# Minibinder mutants against chloroplastic ATP synthase subunit delta

The target is chloroplastic ATP synthase subunit delta from Oryzinae.

Target sequence: MATLRLTSGYATALSEVASENGTLEATVSDLEKLEKIFAEESIAEFFDNPTVPRDEKGQLIDEIAKSSELQPHIINFLNVVVDNGRAGLMTQIVREFENAYNTLTGTEVATVTSVVQLESQDLSQIAQQVQNLTGAKNVRIKTRIDPELIAGFTIQYGRDGSSLIDMSVRKQIEEIASEFEMPAVTLDA

Starting binder sequence: MSESFFGSSSERVEEIKRRVERFRKKTKSETTVLAFARILMILMGIDNPEEDYEEIKRRLEKLERQ

Computed backbone of the complex, before any changes:
Amino acid sequence: MATLRLTSGYATALSEVASENGTLEATVSDLEKLEKIFAEESIAEFFDNPTVPRDEKGQLIDEIAKSSELQPHIINFLNVVVDNGRAGLMTQIVREFENAYNTLTGTEVATVTSVVQLESQDLSQIAQQVQNLTGAKNVRIKTRIDPELIAGFTIQYGRDGSSLIDMSVRKQIEEIASEFEMPAVTLDA
Amino acid sequence: MSESFFGSSSERVEEIKRRVERFRKKTKSETTVLAFARILMILMGIDNPEEDYEEIKRRLEKLERQ
Repeated sequence: MATLRLTSGYATALSEVASENGTLEATVSDLEKLEKIFAEESIAEFFDNPTVPRDEKGQLIDEIAKSSELQPHIINFLNVVVDNGRAGLMTQIVREFENAYNTLTGTEVATVTSVVQLESQDLSQIAQQVQNLTGAKNVRIKTRIDPELIAGFTIQYGRDGSSLIDMSVRKQIEEIASEFEMPAVTLDA
Repeated sequence: MSESFFGSSSERVEEIKRRVERFRKKTKSETTVLAFARILMILMGIDNPEEDYEEIKRRLEKLERQ
């Protein structure tokens, strides 16, 4: 009850400011950076740790803002969340904002999981393929690295990630192994 | 010539080290500096950073002893 109301309140305030400023795209981009950062539990714990002086939290926020080139209203949002000890809710707040934004704009989100970071050229081609498959007005790519993949990548898309394109090397190896299991010797005989 | 294009993980780690050193001049808290280093690794896409993080941590500990 209280947690859901709090995260909705933050997400609503952000969407109002971003709409008034005409910064919805930049806001989504900045929030994706914050989502990645605060998905790391140790980072959320650092900001919510009351033994860390506020000055140190502020210095870190300033450096994050510089390094990520965050919009001013995102910097203000980050300070408010930290000041209220709500850093642990950051990822939920961002998801609620993104869901509302994606519904409003007809945006399909595609999560690309790969062993190494893909180049922007590859990501653009994946976005075009997802757009063609879904008919979405926009496609937003989220990237994830999974070192347990042998090689290649997977693409998850759809509202709850229910659609999957698997371009992993493991899948390719399974296809090659099927071909070797064909009884070519029996056929030639 | 373009080894940095394909070996850019090593160059990203070196850039992180430079930014962390500059930040350390502003604050003396090792915990805060390590949090910054971790955040930069996340932002720059260093997804298996354990060895690099421990190297940064060891270097910061040496500097504090001096």

All structures and outcomes described here are computed predictions, not experimental measurements.

## Contacts of binder helices 1 and 2

The predicted affinity of the Phe23→Ala/Met44→Tyr mutant falls below that of the template, the best design so far and at this point the starting binder. Phe23, in binder helix 1, lies against target Gln59 and Glu63, while Met44 has no lasting contact. The mutant cannot be placed reliably on the target. Loss of the ring is a plausible cause, although the two changes are not separated.

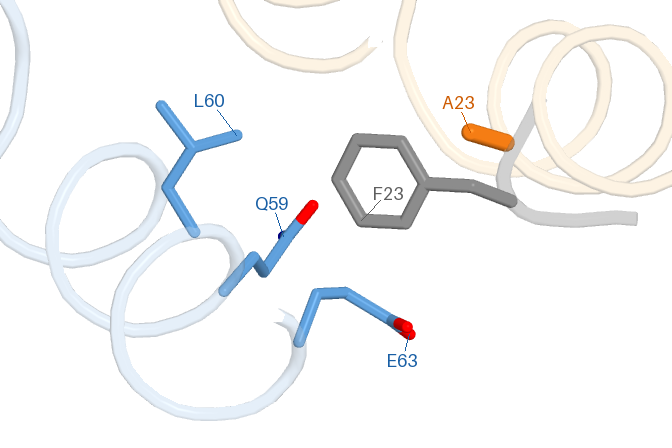
Phe23→Ala near target Gln59, Leu60 and Glu63, with the old side chain gray, the new one orange and target residues blue. These views use one predicted model apiece and draw its polar contacts as dashes; a bond that most other predictions lack is treated as absent in the text.

Relative to the template, Phe36→Thr/Leu40→Tyr/Asp47→Lys gives a poorer predicted binder, with no dependable binding arrangement. In helix 2, Phe36 covers target Leu60 and Glu63 and Leu40 grazes target Ser67; loop residue Asp47 makes no stable contact. Threonine may be too small to replace the ring.

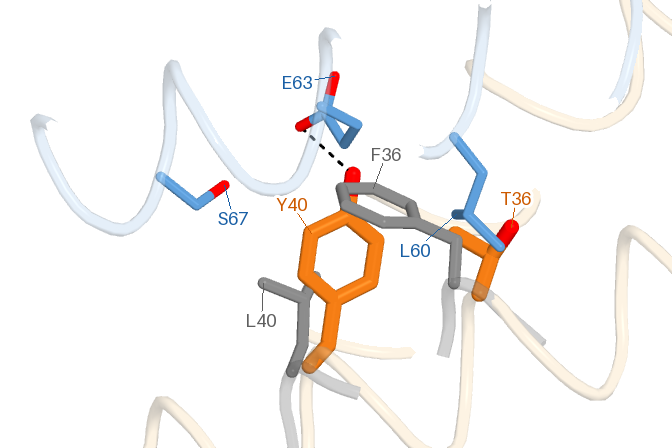
Phe36→Thr and Leu40→Tyr with target Leu60, Glu63 and Ser67.

The effect of Leu43→Val/Asp47→Ser is about neutral for predicted binding, and the template stays. Valine preserves the contact between helix 2 and target Ile37, and Ser47, like the aspartate, does not engage the target. A smaller aliphatic side chain appears sufficient at position 43.

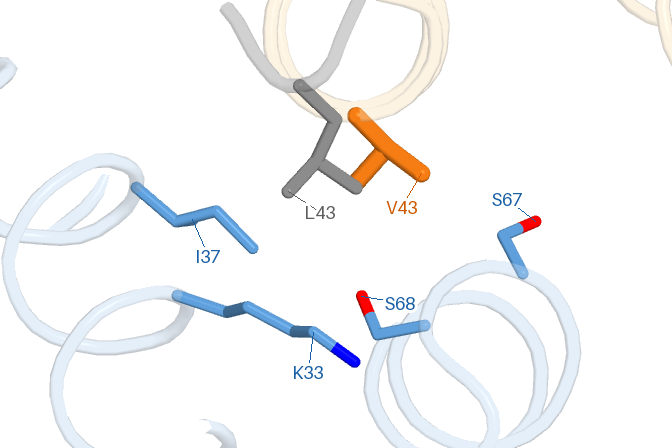
Leu43→Val with target Lys33, Ile37, Ser67 and Ser68.

The next mutant, Phe23→Val/Lys26→Ser/Thr32→Ile/Ile42→Ala, tends to worsen modelled binding, and its placement is uncertain. It removes the Phe23 ring, the Lys26 charge that pairs with target Glu63 and the Thr32 hydroxyl that hydrogen-bonds to target Glu56. It also shortens Ile42, which rests on target Lys36, Ile37 and Glu40. Any of these losses could contribute.

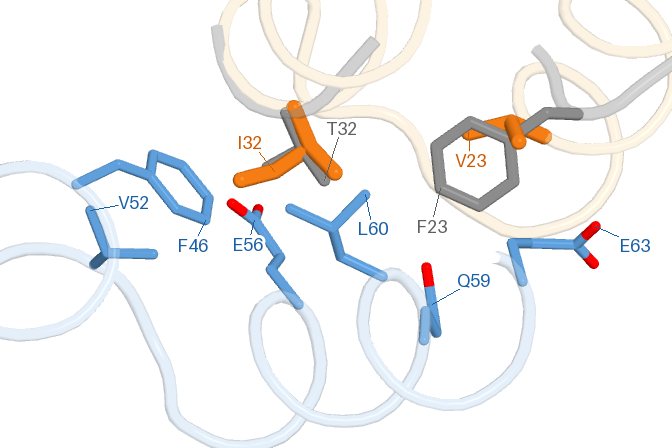
Thr32→Ile and Phe23→Val, laid onto the template's pose, with target Phe46, Val52, Glu56, Gln59, Leu60 and Glu63.

By the model's reckoning, Ile42→Tyr/Leu43→Trp is a weaker binder than the template. Both original helix 2 residues touch target Ile37, and two large rings may overcrowd this patch. Without a reliable model of the mutant complex, that remains an inference.

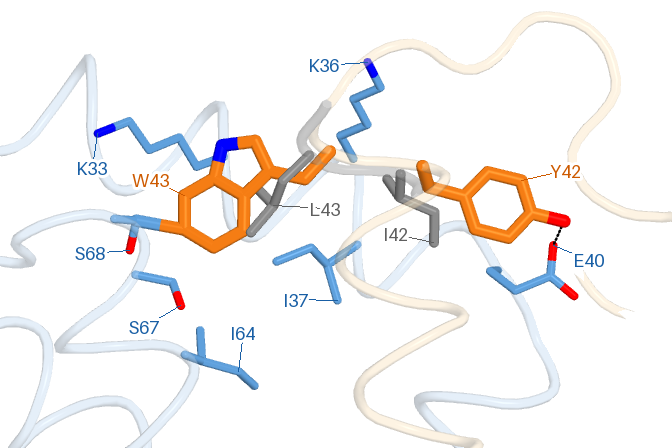
Leu43→Trp and Ile42→Tyr with target Lys33, Lys36, Ile37, Glu40, Ile64, Ser67 and Ser68.

Predicted affinity decreases with Phe23→Lys alone, and again no clear binding arrangement emerges. Lysine could in principle pair with target Glu63, but the result suggests that a flexible, charged chain cannot replace the broad nonpolar face of the ring.

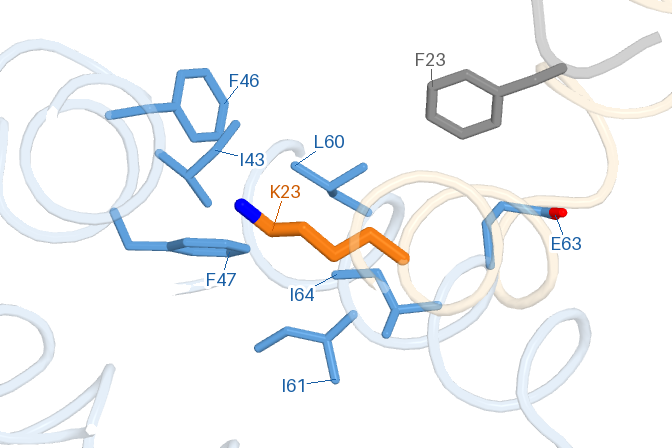
Phe23→Lys, laid onto the template's pose, with target residues including Leu60, Ile61, Glu63 and Ile64.

## The surface around target Glu56

Thr31→Arg/Ile39→Val makes a better predicted binder and becomes the template. Thr31, early in helix 2, touches only target Phe46. Arginine keeps that contact, reaches target Val52, hydrogen-bonds to the backbone of target Thr51 and forms a salt bridge with target Glu56. Val39 retains target Ile37, Ile43 and Ile64 but gives up Leu60. The long, cationic arginine suits this partly acidic edge and is the likelier source of the gain, though it is not tested alone.

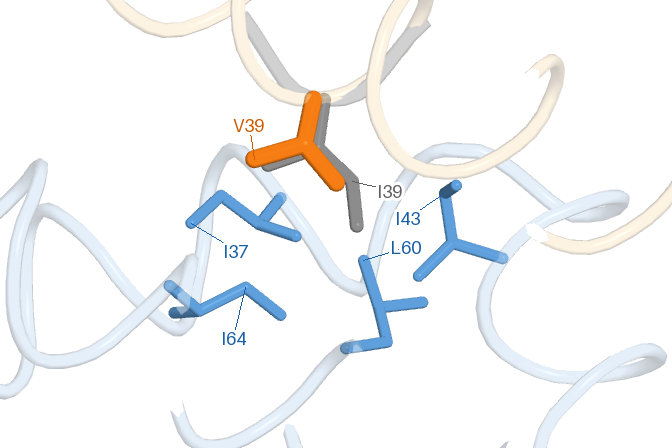
Ile39→Val with target Ile37, Ile43, Leu60 and Ile64.

Glu3→Ile/Arg12→Lys/Thr27→Val is favorable for predicted binding and is carried forward. Only position 27, in helix 1, meets the target, trading a hydrogen bond to Gln59 for packing against Glu56 and Gln59. Elsewhere, binder Phe23 gains target Leu60, Arg19 bonds to target Ser67, and the Lys28 backbone bonds to target Glu56. Binder Ser29 loses side-chain contact with Glu56, and Arg31 leaves Phe46. A slight reseating of helix 1 may explain the gain.

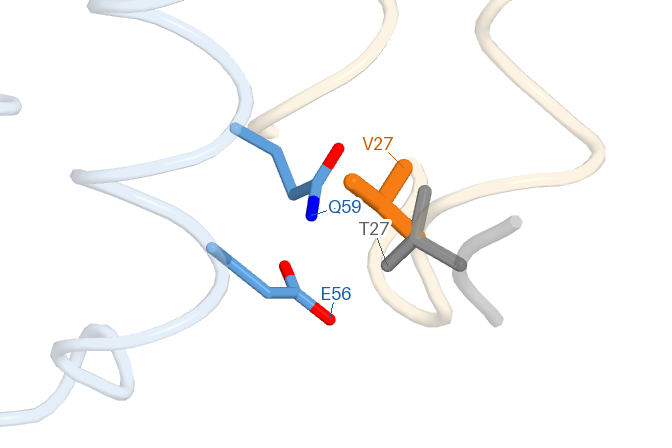
Thr27→Val with target Glu56 and Gln59.

## The binder's aromatic pair and its surroundings

Phe23→Leu/Phe36→Tyr tends to weaken modelled binding. Tyr36 keeps target Leu60 and Glu63 and adds a hydrogen bond to target Ser67, and binder Lys26 now touches target Gln59. Leu23, however, reaches only Gln59, losing Leu60 and Glu63. The added contacts apparently do not make up for the lost packing.

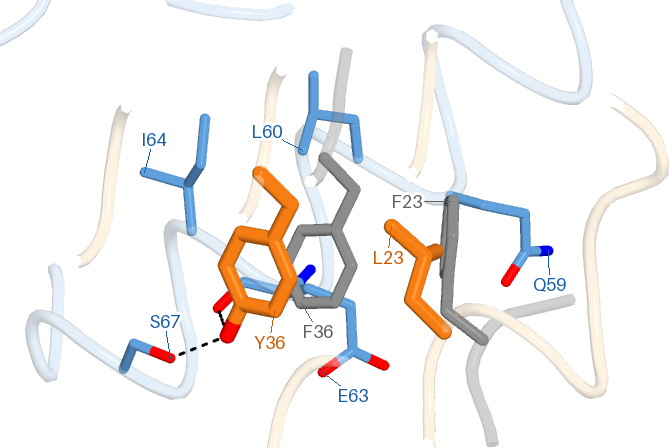
Phe36→Tyr and Phe23→Leu with target Gln59, Leu60, Glu63, Ile64 and Ser67.

In the model, Met1→Leu/Lys28→Gln/Ala35→Leu/Leu43→Met is a far weaker binder than the template. Position 1 stays clear of the target. Leu35 extends from target Phe46 to Ser42 and Ile43, and Met43 adds target Ser67 and Ser68. Meanwhile, target Glu56 loses its contacts with binder Val27 and the backbone of loop residues 28 and 29, and binder Arg31 loses its bond to the Thr51 backbone. The bulkier leucine at position 35 may lever this end of the binder away, but no mutant isolates it.

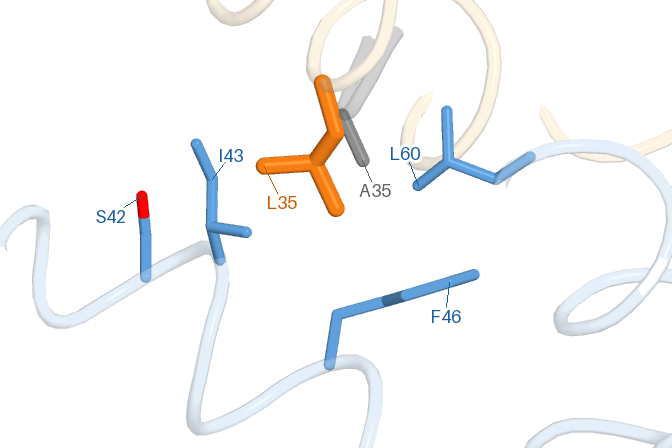
Ala35→Leu with target Ser42, Ile43, Phe46 and Leu60.

For Arg19→Ser/Lys26→Phe/Lys28→Ile/Ile42→Met, predicted affinity decreases, and the binder moves to another site. The former contacts of these positions with target Ser67, Glu63, Glu56 and the Ile37 patch disappear. Phe26 instead lies among target residues including Phe153, Ile155 and Ile165; Ile28 meets target Gln121, Asp122 and Gln125; Ser19 touches target Gln172; and Met42 has no partner. Replacing exposed charges with nonpolar groups may favor a competing surface.

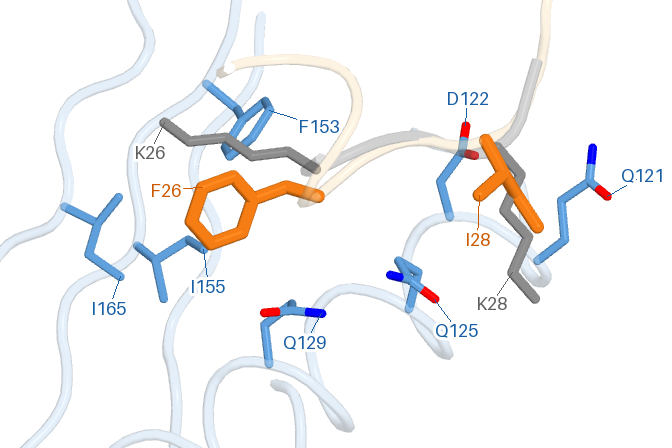
Lys26→Phe and Lys28→Ile, with the old binder laid onto the new pose, near target Gln121, Asp122, Gln125, Gln129, Phe153, Ile155 and Ile165.

Relative to the template, Phe23→Met alone produces a much poorer predicted binder. Methionine still touches target Gln59 and Glu63 but misses Leu60. That loss seems small for so large an effect, so the rigid, flat shape of phenylalanine may matter as much as its nonpolar character.

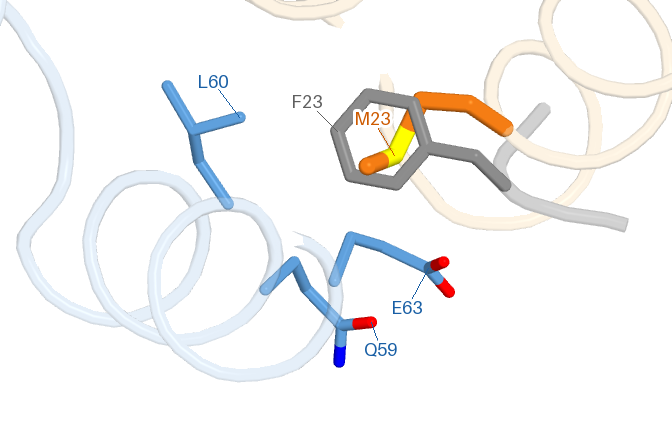
Phe23→Met, with the old binder laid onto the new pose, near target Gln59, Leu60 and Glu63.

## Binder helix 2 and its flanks

Val33→Ala has a favorable effect on predicted binding and enters the template. Neither side chain at this helix 2 position holds a target contact. Binder Ser29 regains its side-chain hydrogen bond to target Glu56, while the backbone bonds from residues 28 and 29 disappear, as does the salt bridge from binder Arg38 to target Glu40. These exchanges do not clearly explain the gain, which may arise within the binder.

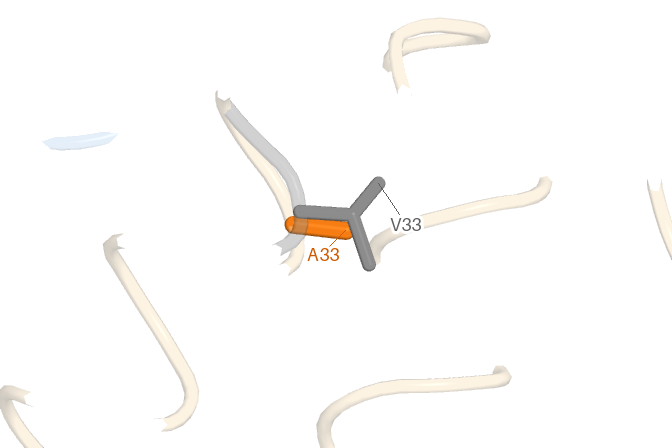
Val33→Ala, with no target residue close enough to be drawn.

Phe23→Leu/Lys26→Arg/Arg31→Val/Phe36→Gly tends to worsen modelled binding, and the binder shifts. Leu23 and Arg26 touch only target Gln59, so the salt bridge to Glu63 is gone. Val31 contacts target Phe46 in place of Thr51 and Val52, and Gly36 only brushes target Leu60. The loop backbone bonds to Glu56 and the Arg38 salt bridge return, but probably cannot offset the removal of both rings and Arg31.

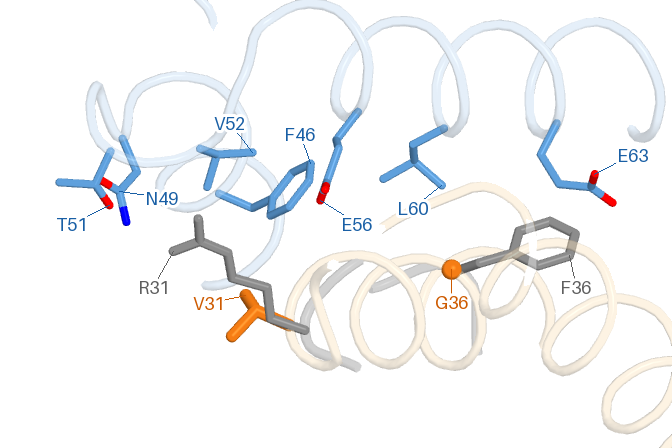
Arg31→Val and Phe36→Gly with target Phe46, Asn49, Thr51, Val52, Glu56, Leu60 and Glu63.

The model rates Arg24→Tyr/Ala35→Asn/Met44→Phe/Asp52→Val a stronger binder than the template, which it replaces. Only position 35 contacts the target, with asparagine resting on Phe46 as alanine does. Binder Arg31 regains Phe46, and Arg38 recovers its salt bridge to target Glu40 and bonds to target Ser42. Lost are the contacts of binder Arg19 with Ser67, Val27 with Glu56, and Arg31 with the Thr51 side chain. The benefit may be indirect and cannot be assigned to one change.

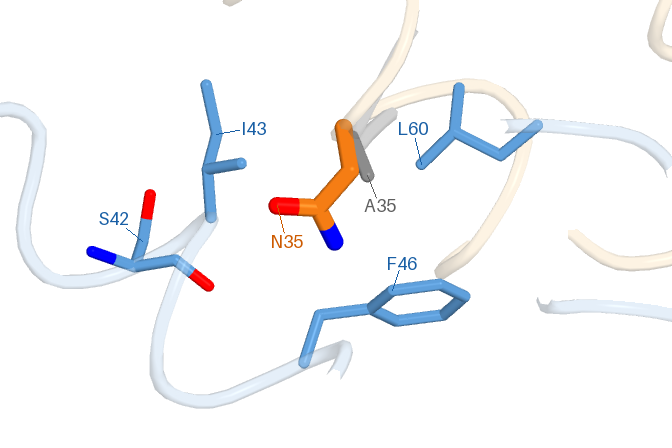
Ala35→Asn with target Ser42, Ile43, Phe46 and Leu60.

With Lys25→Glu/Asn35→Ala/Arg38→Leu/Val39→Ile, predicted affinity is roughly maintained, and the template is kept. Position 25 remains off the interface, and Ala35 keeps target Phe46. Leu38 still packs against target Glu40 and Ile43 but forms no polar bonds, while Ile39 recovers target Leu60. Binder Lys26 pairs with target Glu63, though close to the like charge of target Lys66; Val27 trades Gln59 for Glu56; and Arg31 loses Phe46 and its salt bridge. Gains and losses may cancel.

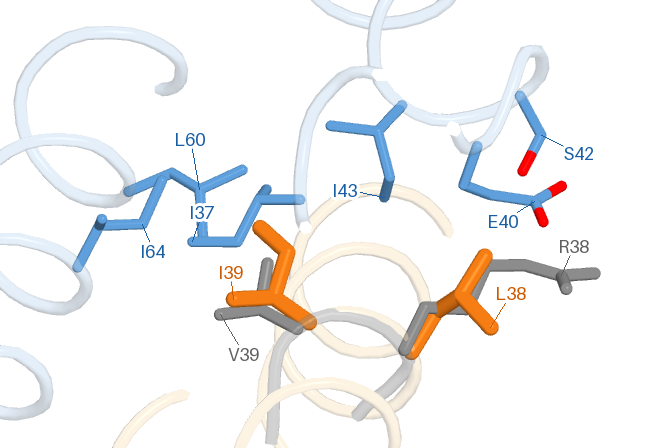
Val39→Ile and Arg38→Leu with target Ile37, Glu40, Ser42, Ile43, Leu60 and Ile64.

## The complete interface

The best design overall carries Glu3→Ile/Arg12→Lys/Arg24→Tyr/Thr27→Val/Thr31→Arg/Val33→Ala/Ala35→Asn/Ile39→Val/Met44→Phe/Asp52→Val. It is predicted to bind far better than the starting binder, and its interface is modelled with confidence.

Final binder sequence: MSISFFGSSSEKVEEIKRRVERFYKKVKSERTALNFARVLMILFGIDNPEEVYEEIKRRLEKLERQ

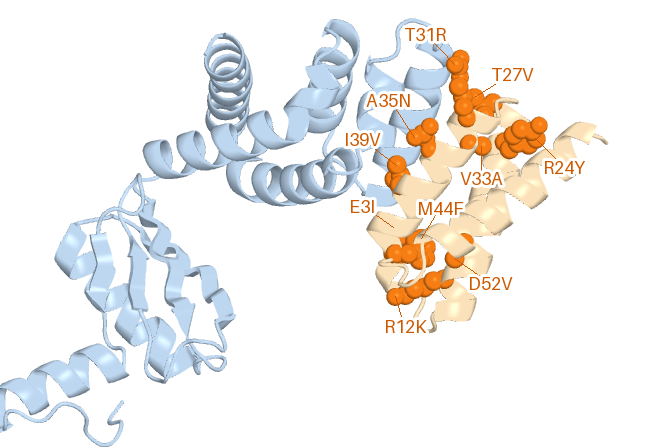
The final complex, with the target pale blue, the binder pale orange and side chains that differ from the start as orange spheres.

The predictions favor phenylalanine at binder positions 23 and 36, over target Leu60 and Glu63. The evidence is firmest at 23, where lysine and methionine each weaken predicted binding on their own; position 36 changes only alongside others. The nonpolar patch of target Ile37, Ile43 and Ile64 suits moderate aliphatic side chains: valine or isoleucine at binder position 39, isoleucine at 42, and leucine or valine at 43.

Around target Glu56, the favored arrangement has hydroxyl donors at binder positions 29 and 32, valine at 27 against target Gln59, and arginine at 31 reaching the Thr51 loop. Alanine or asparagine fits at 35 against target Phe46, and alanine is preferred to valine at 33, outside the interface. Binder Arg38 complements target Glu40 and Ser42, although its polar bonds appear dispensable in at least one combination.

The predictions argue chiefly against replacing Phe23. More tentatively, because the changes come in groups, they disfavor shrinking Phe36, leucine at 35, paired large rings at 42 and 43, and nonpolar replacements for Lys26 and Lys28.